# A nanobody against the helical face of a bacterial toxin

The target is a toxin from Alphaproteobacteria, or possibly one domain of it: MGQFRLTLQAEGDLDRIGAYTLEKWGMDQAIRYLTELDQTFAALAQTTALGKDRTDLRPGLISCSCNRHMIFFRRSGQGDVEILRILHERMDFDRHL

The starting binder is a nanobody (VHH): EVQLVESGGGLVQPGGSLTLSCAASGFPFNPVFMAWYRQAPGKKRELVAGIIHGYLAVYMDSVKGRFTISRDNAKNSVYLQMNSLRAEDTAVYYCAAIQYDPRSGGELYYYWGQGTLVTVSS

Here is the predicted structure of the unmutated complex.
Amino acid sequence: MGQFRLTLQAEGDLDRIGAYTLEKWGMDQAIRYLTELDQTFAALAQTTALGKDRTDLRPGLISCSCNRHMIFFRRSGQGDVEILRILHERMDFDRHL
Amino acid sequence: EVQLVESGGGLVQPGGSLTLSCAASGFPFNPVFMAWYRQAPGKKRELVAGIIHGYLAVYMDSVKGRFTISRDNAKNSVYLQMNSLRAEDTAVYYCAAIQYDPRSGGELYYYWGQGTLVTVSS
């Protein structure tokens, strides 16, 4: 069982998602949305069964959806998870990875 | 019983600093969001700063760069460092905590402290 961490890029993605959701949909929805993302990160660190292989995009890349966003991450040999990007599902992932 | 206890308010001169503290107890699990709100006389209560899980902070525009929110999840405490205080920051500051359990259909439960008065005056 491993831990998760976010890269600086992923932290920026999360900040932008939070700010947008707060402005557009209000505090309650921002809390719900960001909490569900955080819970998904934790779940990814607890099991290797979650995630779709995305070696088609980058070596070792894995993805997992959460609501309207796609989480891109890699796993270490110890099961730790590095969250690389959190991109809206409609984005061209190759251009933004 | 859920309780939020604020401290640290007081009288300060413009340009001064204060640190507000809020100790939370009685929650069955750590609240997902803790925040500081303020209410000046004749105005609506407004969000000043909030923090989700200790790593995502949001601020109202007028306090960015002057105020810093932080959280100690082990103590269930949240702090607001207020620097470069202005007369417009005068208000009663309220600690808030929000619990969210996705398993219960997504209900949010808001809890409020009693407030601590901050007065910025020459």

Numbering runs sequentially along each chain and follows no antibody scheme. Nothing here has been assayed: all structures and effects on binding are computed predictions.

The site is mostly helical, with a neighbouring stretch of strand. It mixes hydrophobic target residues (Leu14, Met27, Ile31, Leu34) with acidic ones (Asp28, Glu36, Asp38) and the basic Arg32. All three binding loops of the nanobody, CDR1 to CDR3, touch it. Each design is built from and compared with the best one so far, called the reference.

## The loops around target Asp38

The first design combines V32I and I52F. Binder Val32 rests against target Thr35, and Ile52 against target Leu34. The prediction for this pair is that binding stays about level. Ile32 only grazes target Ile31 and Thr35, while Phe52 spreads over Leu34, Thr35 and Asp38. There appears to be room for a ring but no clear reward, and the starting design remains the reference.

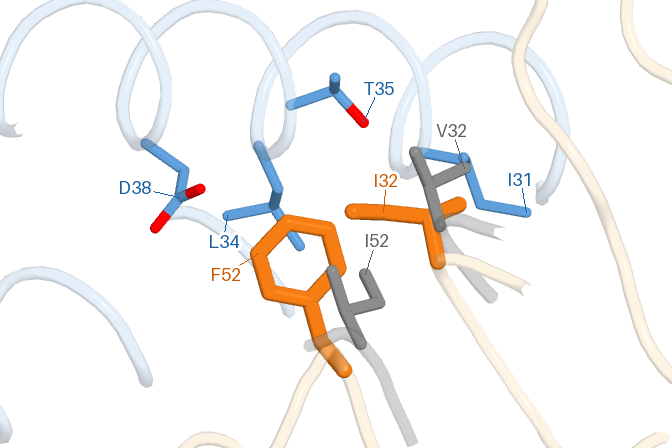
I52F and V32I beside target Ile31, Leu34, Thr35 and Asp38, with old side chains gray, new ones orange and target residues blue. Dashes in these pictures mark polar contacts in a single prediction; the text counts only contacts that most of the models share.

Y55P and Y110F replace two binder tyrosines. Tyr55 touches target Leu14 and hydrogen-bonds to Asp38; Tyr110 hydrogen-bonds to target Asp28. Together the mutations are predicted to impair binding. The complex cannot be modelled with confidence, though the loss of both hydroxyl groups, or proline's constraint on the loop, could be responsible.

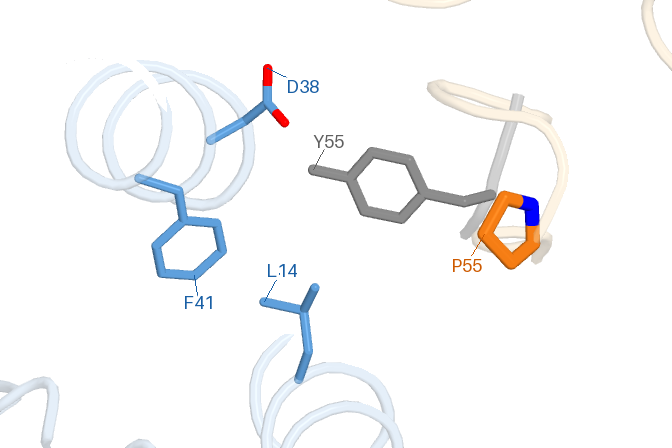
Y55P, laid onto the reference pose, near target Leu14, Asp38 and Phe41.

Next come H53S and E107R. Binder His53 lies against target Asp38, whereas Glu107 has no lasting partner. The computed hold on the target is neither tighter nor looser. Ser53 hydrogen-bonds to target Asp38, and Arg107 skims target Arg32. A polar bond may simply offset the lost packing, and neither mutation is kept.

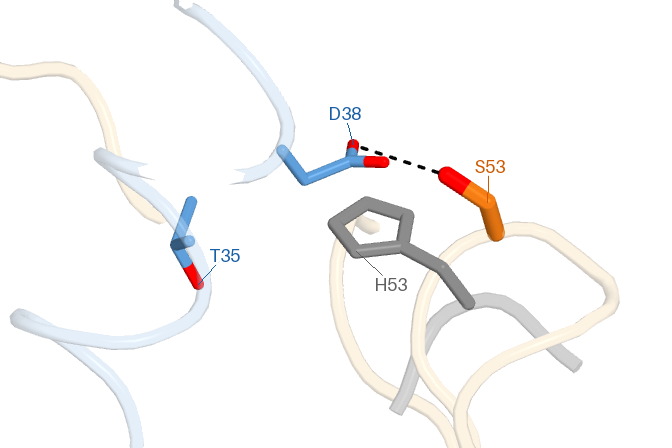
H53S with target Thr35 and Asp38.

## CDR2 and the helical surface

In V58F with I98T, binder Val58 starts without a steady contact, and Ile98 lies on target Ile31. Modelling the pair suggests better binding, and it becomes the reference. Phe58 reaches target Gly18, Leu22 and Met27, while Thr98 only brushes Ile31. Binder Leu47 lets go of target Met27, and Leu108 of target Arg32. The ring plausibly fills space left open by the target's glycine, although the threonine may also contribute.

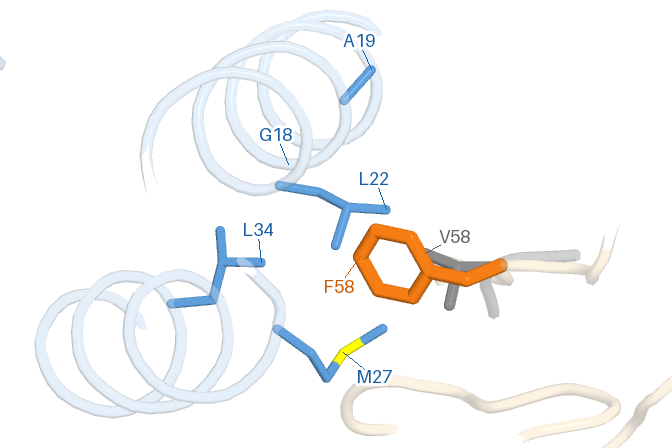
V58F among target Gly18, Ala19, Leu22, Met27 and Leu34.

L56I and D101P alter binder Leu56, which touches target Leu14, Asp15 and Leu34, and Asp101, which has no regular contact. If we introduce both, we can expect looser binding. No reliable pose emerges to explain this. Isoleucine branches next to the backbone and proline restricts it, so either might disturb its loop.

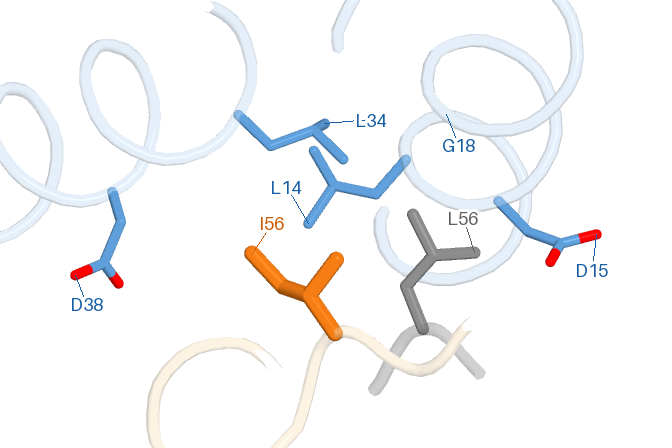
L56I near target Leu14, Asp15, Gly18 and Leu34.

G54D and Q99E add acids at binder Gly54 and Gln99, neither in steady contact with the target. Here predicted binding is sharply up, and both mutations are carried forward. The new side chains find no stable partners either. Elsewhere, binder His53 and Tyr55 reach target Phe4, Leu47 regains target Met27, and His53 loses a hydrogen bond to target Asp38. These shifts do not readily explain so large a gain; an indirect effect on loop shape is possible.

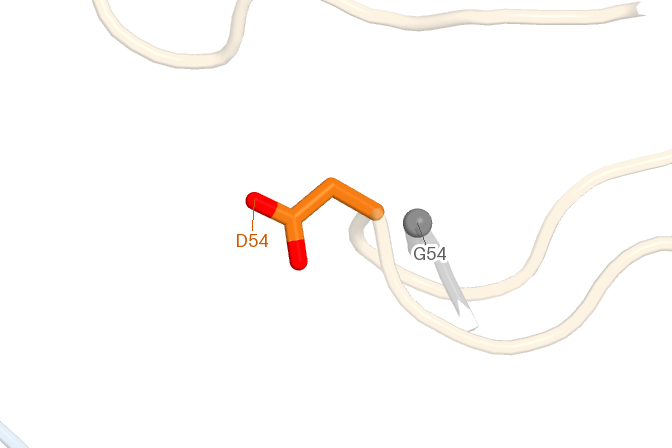
G54D, with no target residue close enough to be drawn.

A57T and F58L change adjacent binder residues. Ala57 makes no steady contact, while Phe58 covers target Gly18, Leu22, Met27 and Leu34. The forecast is that binding falls steeply. Leu58 no longer reaches target Leu22, Thr57 just meets target Asp15, and binder His53 and Tyr55 lose target Phe4 and Phe41, respectively. Leucine may be too small for this patch, but its effect cannot be separated from the threonine's.

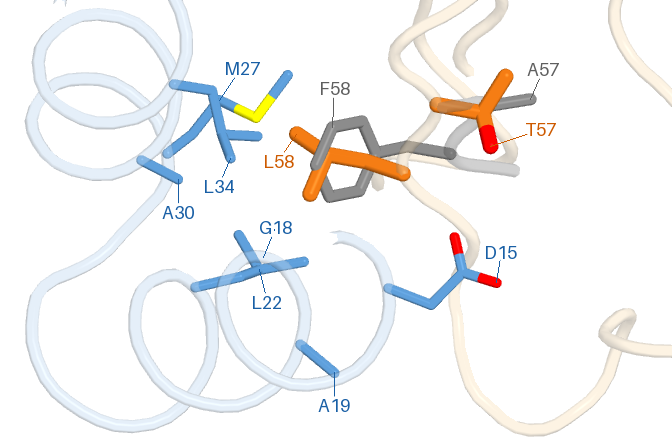
F58L and A57T with target Asp15, Gly18, Leu22, Met27 and Leu34.

## CDR3 and CDR2 along the helix bearing target Glu36

H53Y accompanies Y100K. Binder His53 touches target Phe4 and Asp38; Tyr100 lies along target Arg32, Thr35 and Glu36, hydrogen-bonding to the last. These mutations are expected to impair binding severely. Tyr53 settles on target Thr35 and Asp38, Lys100 finds no steady partner, and the whole pose shifts, taking binder Tyr55 off target Leu14. A flexible lysine seems a poor substitute for a flat ring, though added bulk at position 53 may matter too.

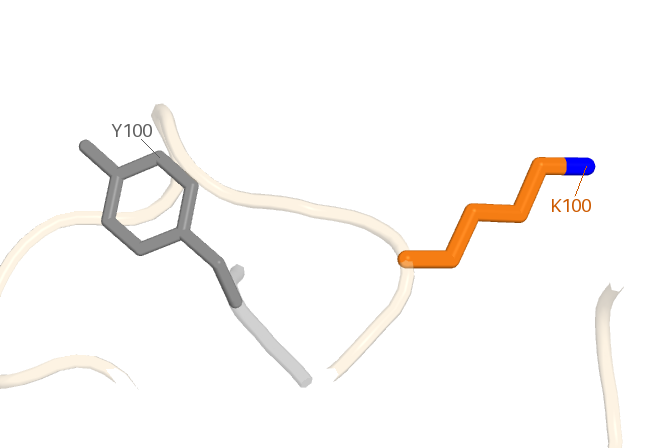
Y100K, with the old binder laid onto the new pose and no target residue near enough to draw.

Y100H and L108Y change the same tyrosine along with binder Leu108, which sits against target Asp28, Ile31 and Arg32. The modelled effect is a much looser hold. The binder's placement is too uncertain to yield contacts. Both original residues touch target Arg32, so shrinking one and enlarging the other might spoil a shared fit.

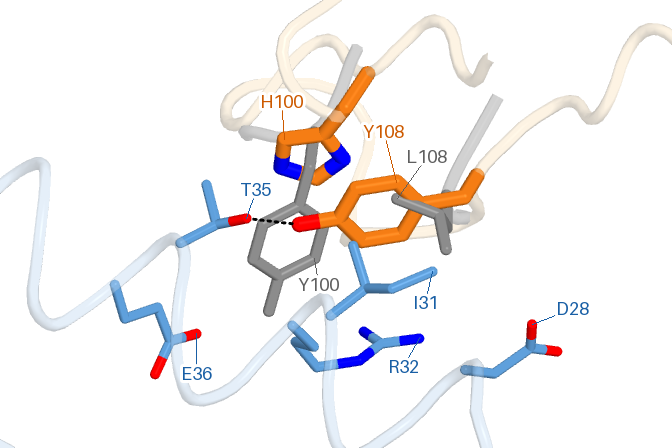
L108Y and Y100H near target Asp28, Ile31, Arg32, Thr35 and Glu36.

F58Y adds a hydroxyl to the binder ring on target Gly18, Leu22, Met27 and Leu34, while P102E replaces a proline resting on target Glu36. The calculation suggests poorer binding. Tyr58 keeps only target Leu22 and Met27, and Glu102 grazes target Gln39. The hydroxyl may fit badly in a nonpolar patch, and the new acid may be unwelcome near target Glu36.

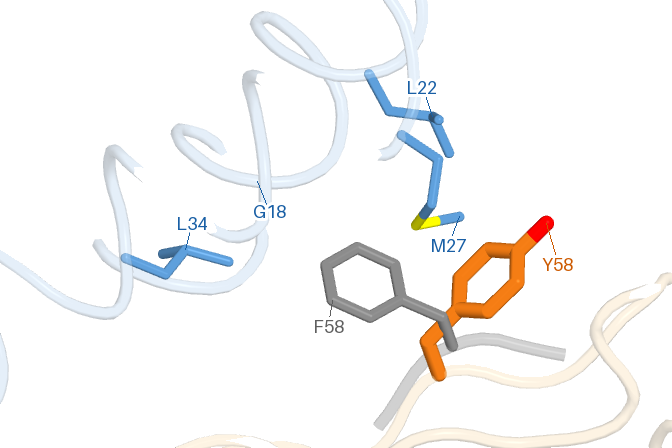
F58Y with target Gly18, Leu22, Met27 and Leu34.

F33M and Y55H follow. Binder Phe33 touches target Ile31; Tyr55 by now nestles among target Phe4, Leu6, Leu14 and Phe41 while bonding to Asp38. Against the reference, predicted binding deteriorates greatly. Met33 touches target Met27 and Ile31. His55 keeps the hydrogen bond but packs only against target Phe4, which suggests that the bond alone cannot replace tyrosine's broad hydrophobic fit. The methionine could share responsibility.

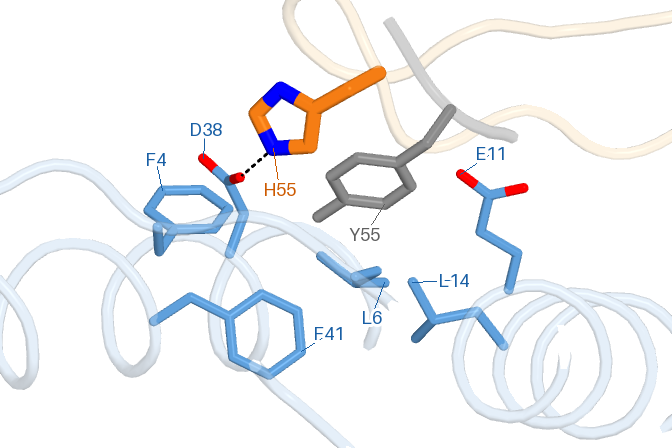
Y55H among target Phe4, Leu6, Leu14, Asp38 and Phe41.

Y100E and P102K put opposite charges into CDR3, where Tyr100 spans target Arg32, Thr35 and Glu36, and Pro102 also meets Glu36. With both in place, we can expect far looser binding. Glu100 merely brushes target Gln39, and Lys102 holds no contact. Neither pairs with the complementary charges on the target helix, so packing is apparently lost without compensation.

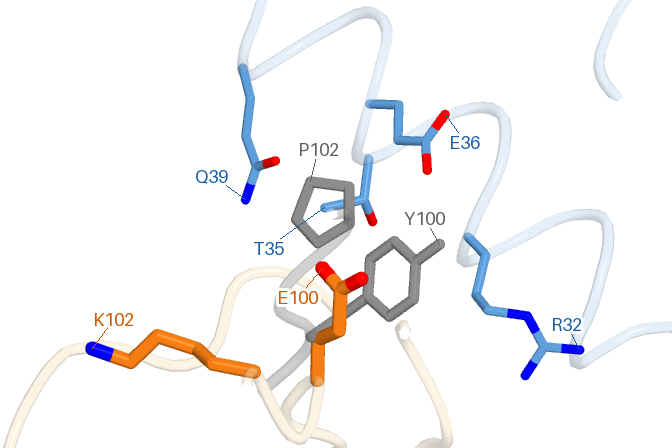
Y100E and P102K with target Arg32, Thr35, Glu36 and Gln39.

I52E is paired with Y100K, replacing the binder isoleucine on target Leu34 and the tyrosine bonded to target Glu36. The prediction has binding far down. No dependable pose is found. A carboxylate against leucine would probably be costly, but Y100K has already appeared in a large loss without it.

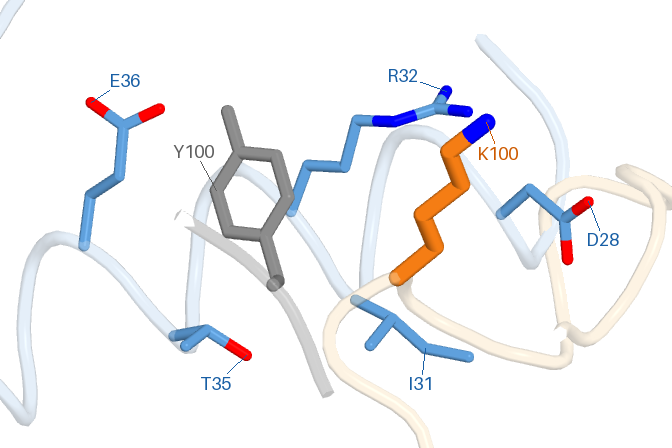
Y100K, laid onto the reference pose, near target Arg32, Thr35 and Glu36.

## The two ends of the site: target Asp28 and Asp38

F33A trims the binder ring on target Ile31, and Y110R replaces the tyrosine that touches and hydrogen-bonds to target Asp28. The pair is predicted to improve binding and becomes the reference. Arg110 forms a salt bridge with target Asp28, and Ala33 still touches Ile31. Binder Ile52 gains target Ala30 and Ile31, and His53 bonds to target Thr35 but leaves Phe4, while binder Val32 loses its packing. The charge pair may help, and the smaller residue may let CDR2 settle closer; neither is tested alone.

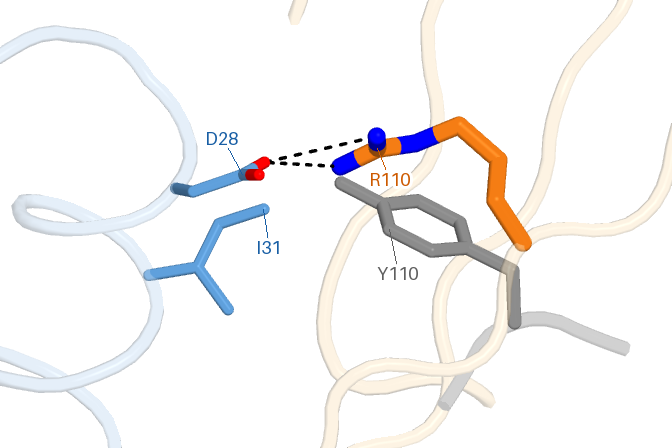
Y110R with target Asp28 and Ile31.

Y55F removes the binder hydroxyl bonded to target Asp38, and R110E reverses the charge facing target Asp28. The computed hold becomes much looser. Phe55 retains target Leu14, Asp38 and Phe41 but loses Leu6, Leu34 and the hydrogen bond. Glu110 sits close to target Asp28, acid against acid. Both the missing bond and the repulsion are plausible causes.

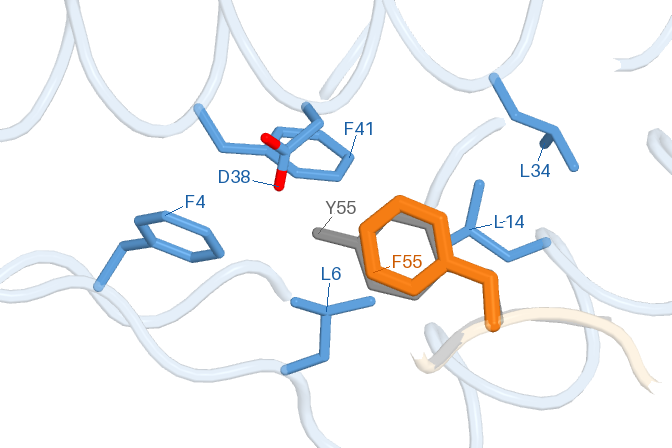
Y55F among target Leu6, Leu14, Leu34, Asp38 and Phe41.

T98L and R110K alter binder Thr98, now resting on target Ile31, and the arginine paired with target Asp28. Modelling points to much poorer binding. Lys110 preserves the salt bridge, but Leu98 only skims target Met27 and Ile31, and binder Ile52 and His53 lose target Ala30 and Thr35, respectively. A salt bridge is evidently not sufficient: leucine may unsettle its neighbours, or lysine may lack arginine's bonding geometry.

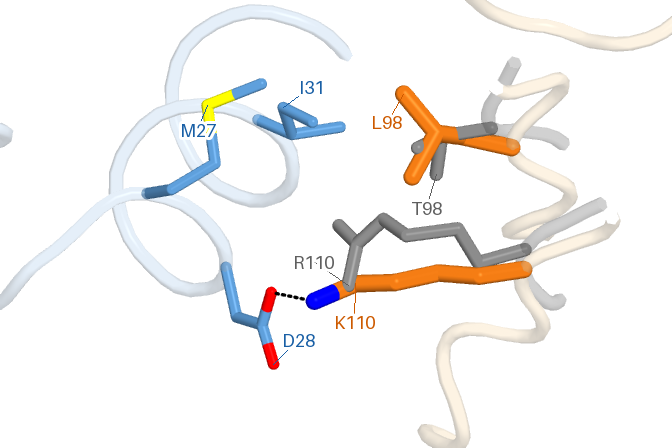
R110K and T98L with target Met27, Asp28 and Ile31.

Y55W enlarges the binder ring lying among target Leu6, Leu14, Leu34, Asp38 and Phe41, and T98V swaps a hydroxyl for a methyl beside target Ile31. Relative to the reference, computed binding deteriorates sharply. Trp55 touches only target Phe4 and Leu6, with no bond to Asp38, and Val98 has no steady contact. Tryptophan probably cannot sit as tyrosine does, and threonine's polarity may also count.

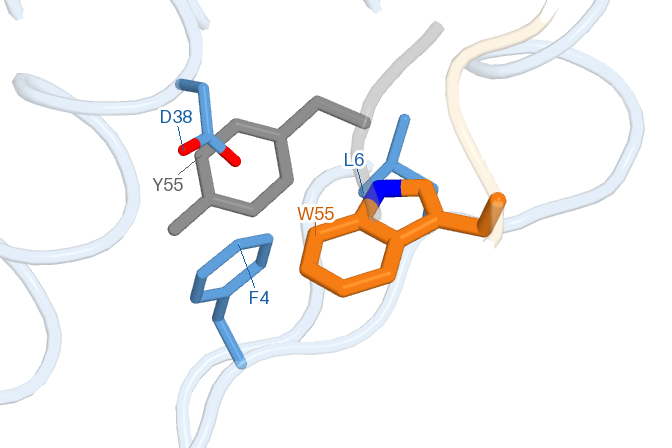
Y55W near target Phe4, Leu6 and Asp38, with the old binder laid onto the new pose.

## CDR3 between target Arg32 and Gln39

R103S and L108A shorten binder Arg103, which grazes target Gln39, and Leu108, which lies on target Asp28 and Arg32. If we make both mutations, much weaker binding is expected. The pose is unresolved. Losing the leucine's packing seems the likelier cause, since the arginine makes so little contact, but this remains an inference.

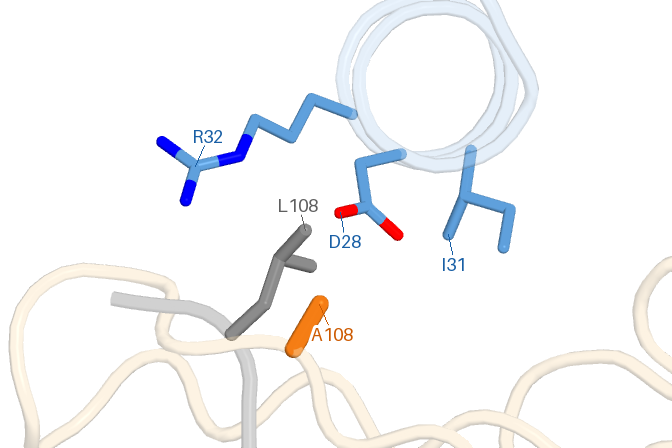
L108A near target Asp28, Ile31 and Arg32.

Y100K with R103S shortens that arginine again and replaces binder Tyr100, which covers target Arg32 and Thr35 and bonds to Glu36. The forecast is a large drop in binding. Neither new residue holds a contact, and CDR2 loses packing against target Asp15, Thr35 and Phe41. Every design lacking Tyr100 fares far worse, whatever the accompanying mutation, which implicates the tyrosine.

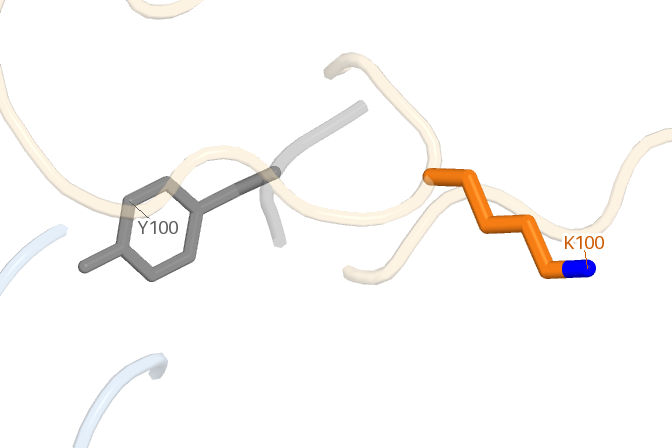
Y100K, with the old binder laid onto the new pose and no target residue within drawing range.

## What the target asks of a binder

The best design carries F33A, G54D, V58F, I98T, Q99E and Y110R. It is predicted to bind far better than the start, and its interface is modelled with confidence.

Its sequence is: EVQLVESGGGLVQPGGSLTLSCAASGFPFNPVAMAWYRQAPGKKRELVAGIIHDYLAFYMDSVKGRFTISRDNAKNSVYLQMNSLRAEDTAVYYCAATEYDPRSGGELYRYWGQGTLVTVSS

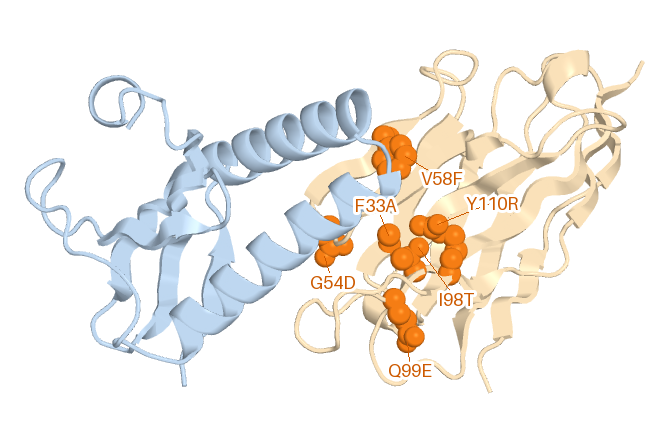
The final complex, with the target pale blue, the binder pale orange and side chains that differ from the start as orange spheres.

The predictions favor three aromatic anchors on the binder. Tyr55 fits the hydrophobic cluster around target Leu6, Leu14 and Phe41 while bonding to Asp38. Phe58 covers target Leu22 and Met27. Tyr100 lies along target Arg32 and Thr35 and bonds to Glu36.

Around these, the favored binder has hydrophobic side chains at 52 and 56 against target Leu34, leucine at 108, and arginine at 110 opposite target Asp28. Small residues, Ala33 and Thr98, face target Ile31. The acids at binder positions 54 and 99 are favored as a pair for no clear structural reason, while positions 32, 52, 53 and 107 tolerate some change.

The predictions disfavor designs that replace an anchor, even with another ring, put a charge at 52 or 100, or set an acid against target Asp28. Seemingly conservative swaps such as L56I, T98V and R110K also appear only in losing designs. Because every mutation comes with a partner, these preferences are firmest where different pairings agree, as they do for Tyr55 and Tyr100.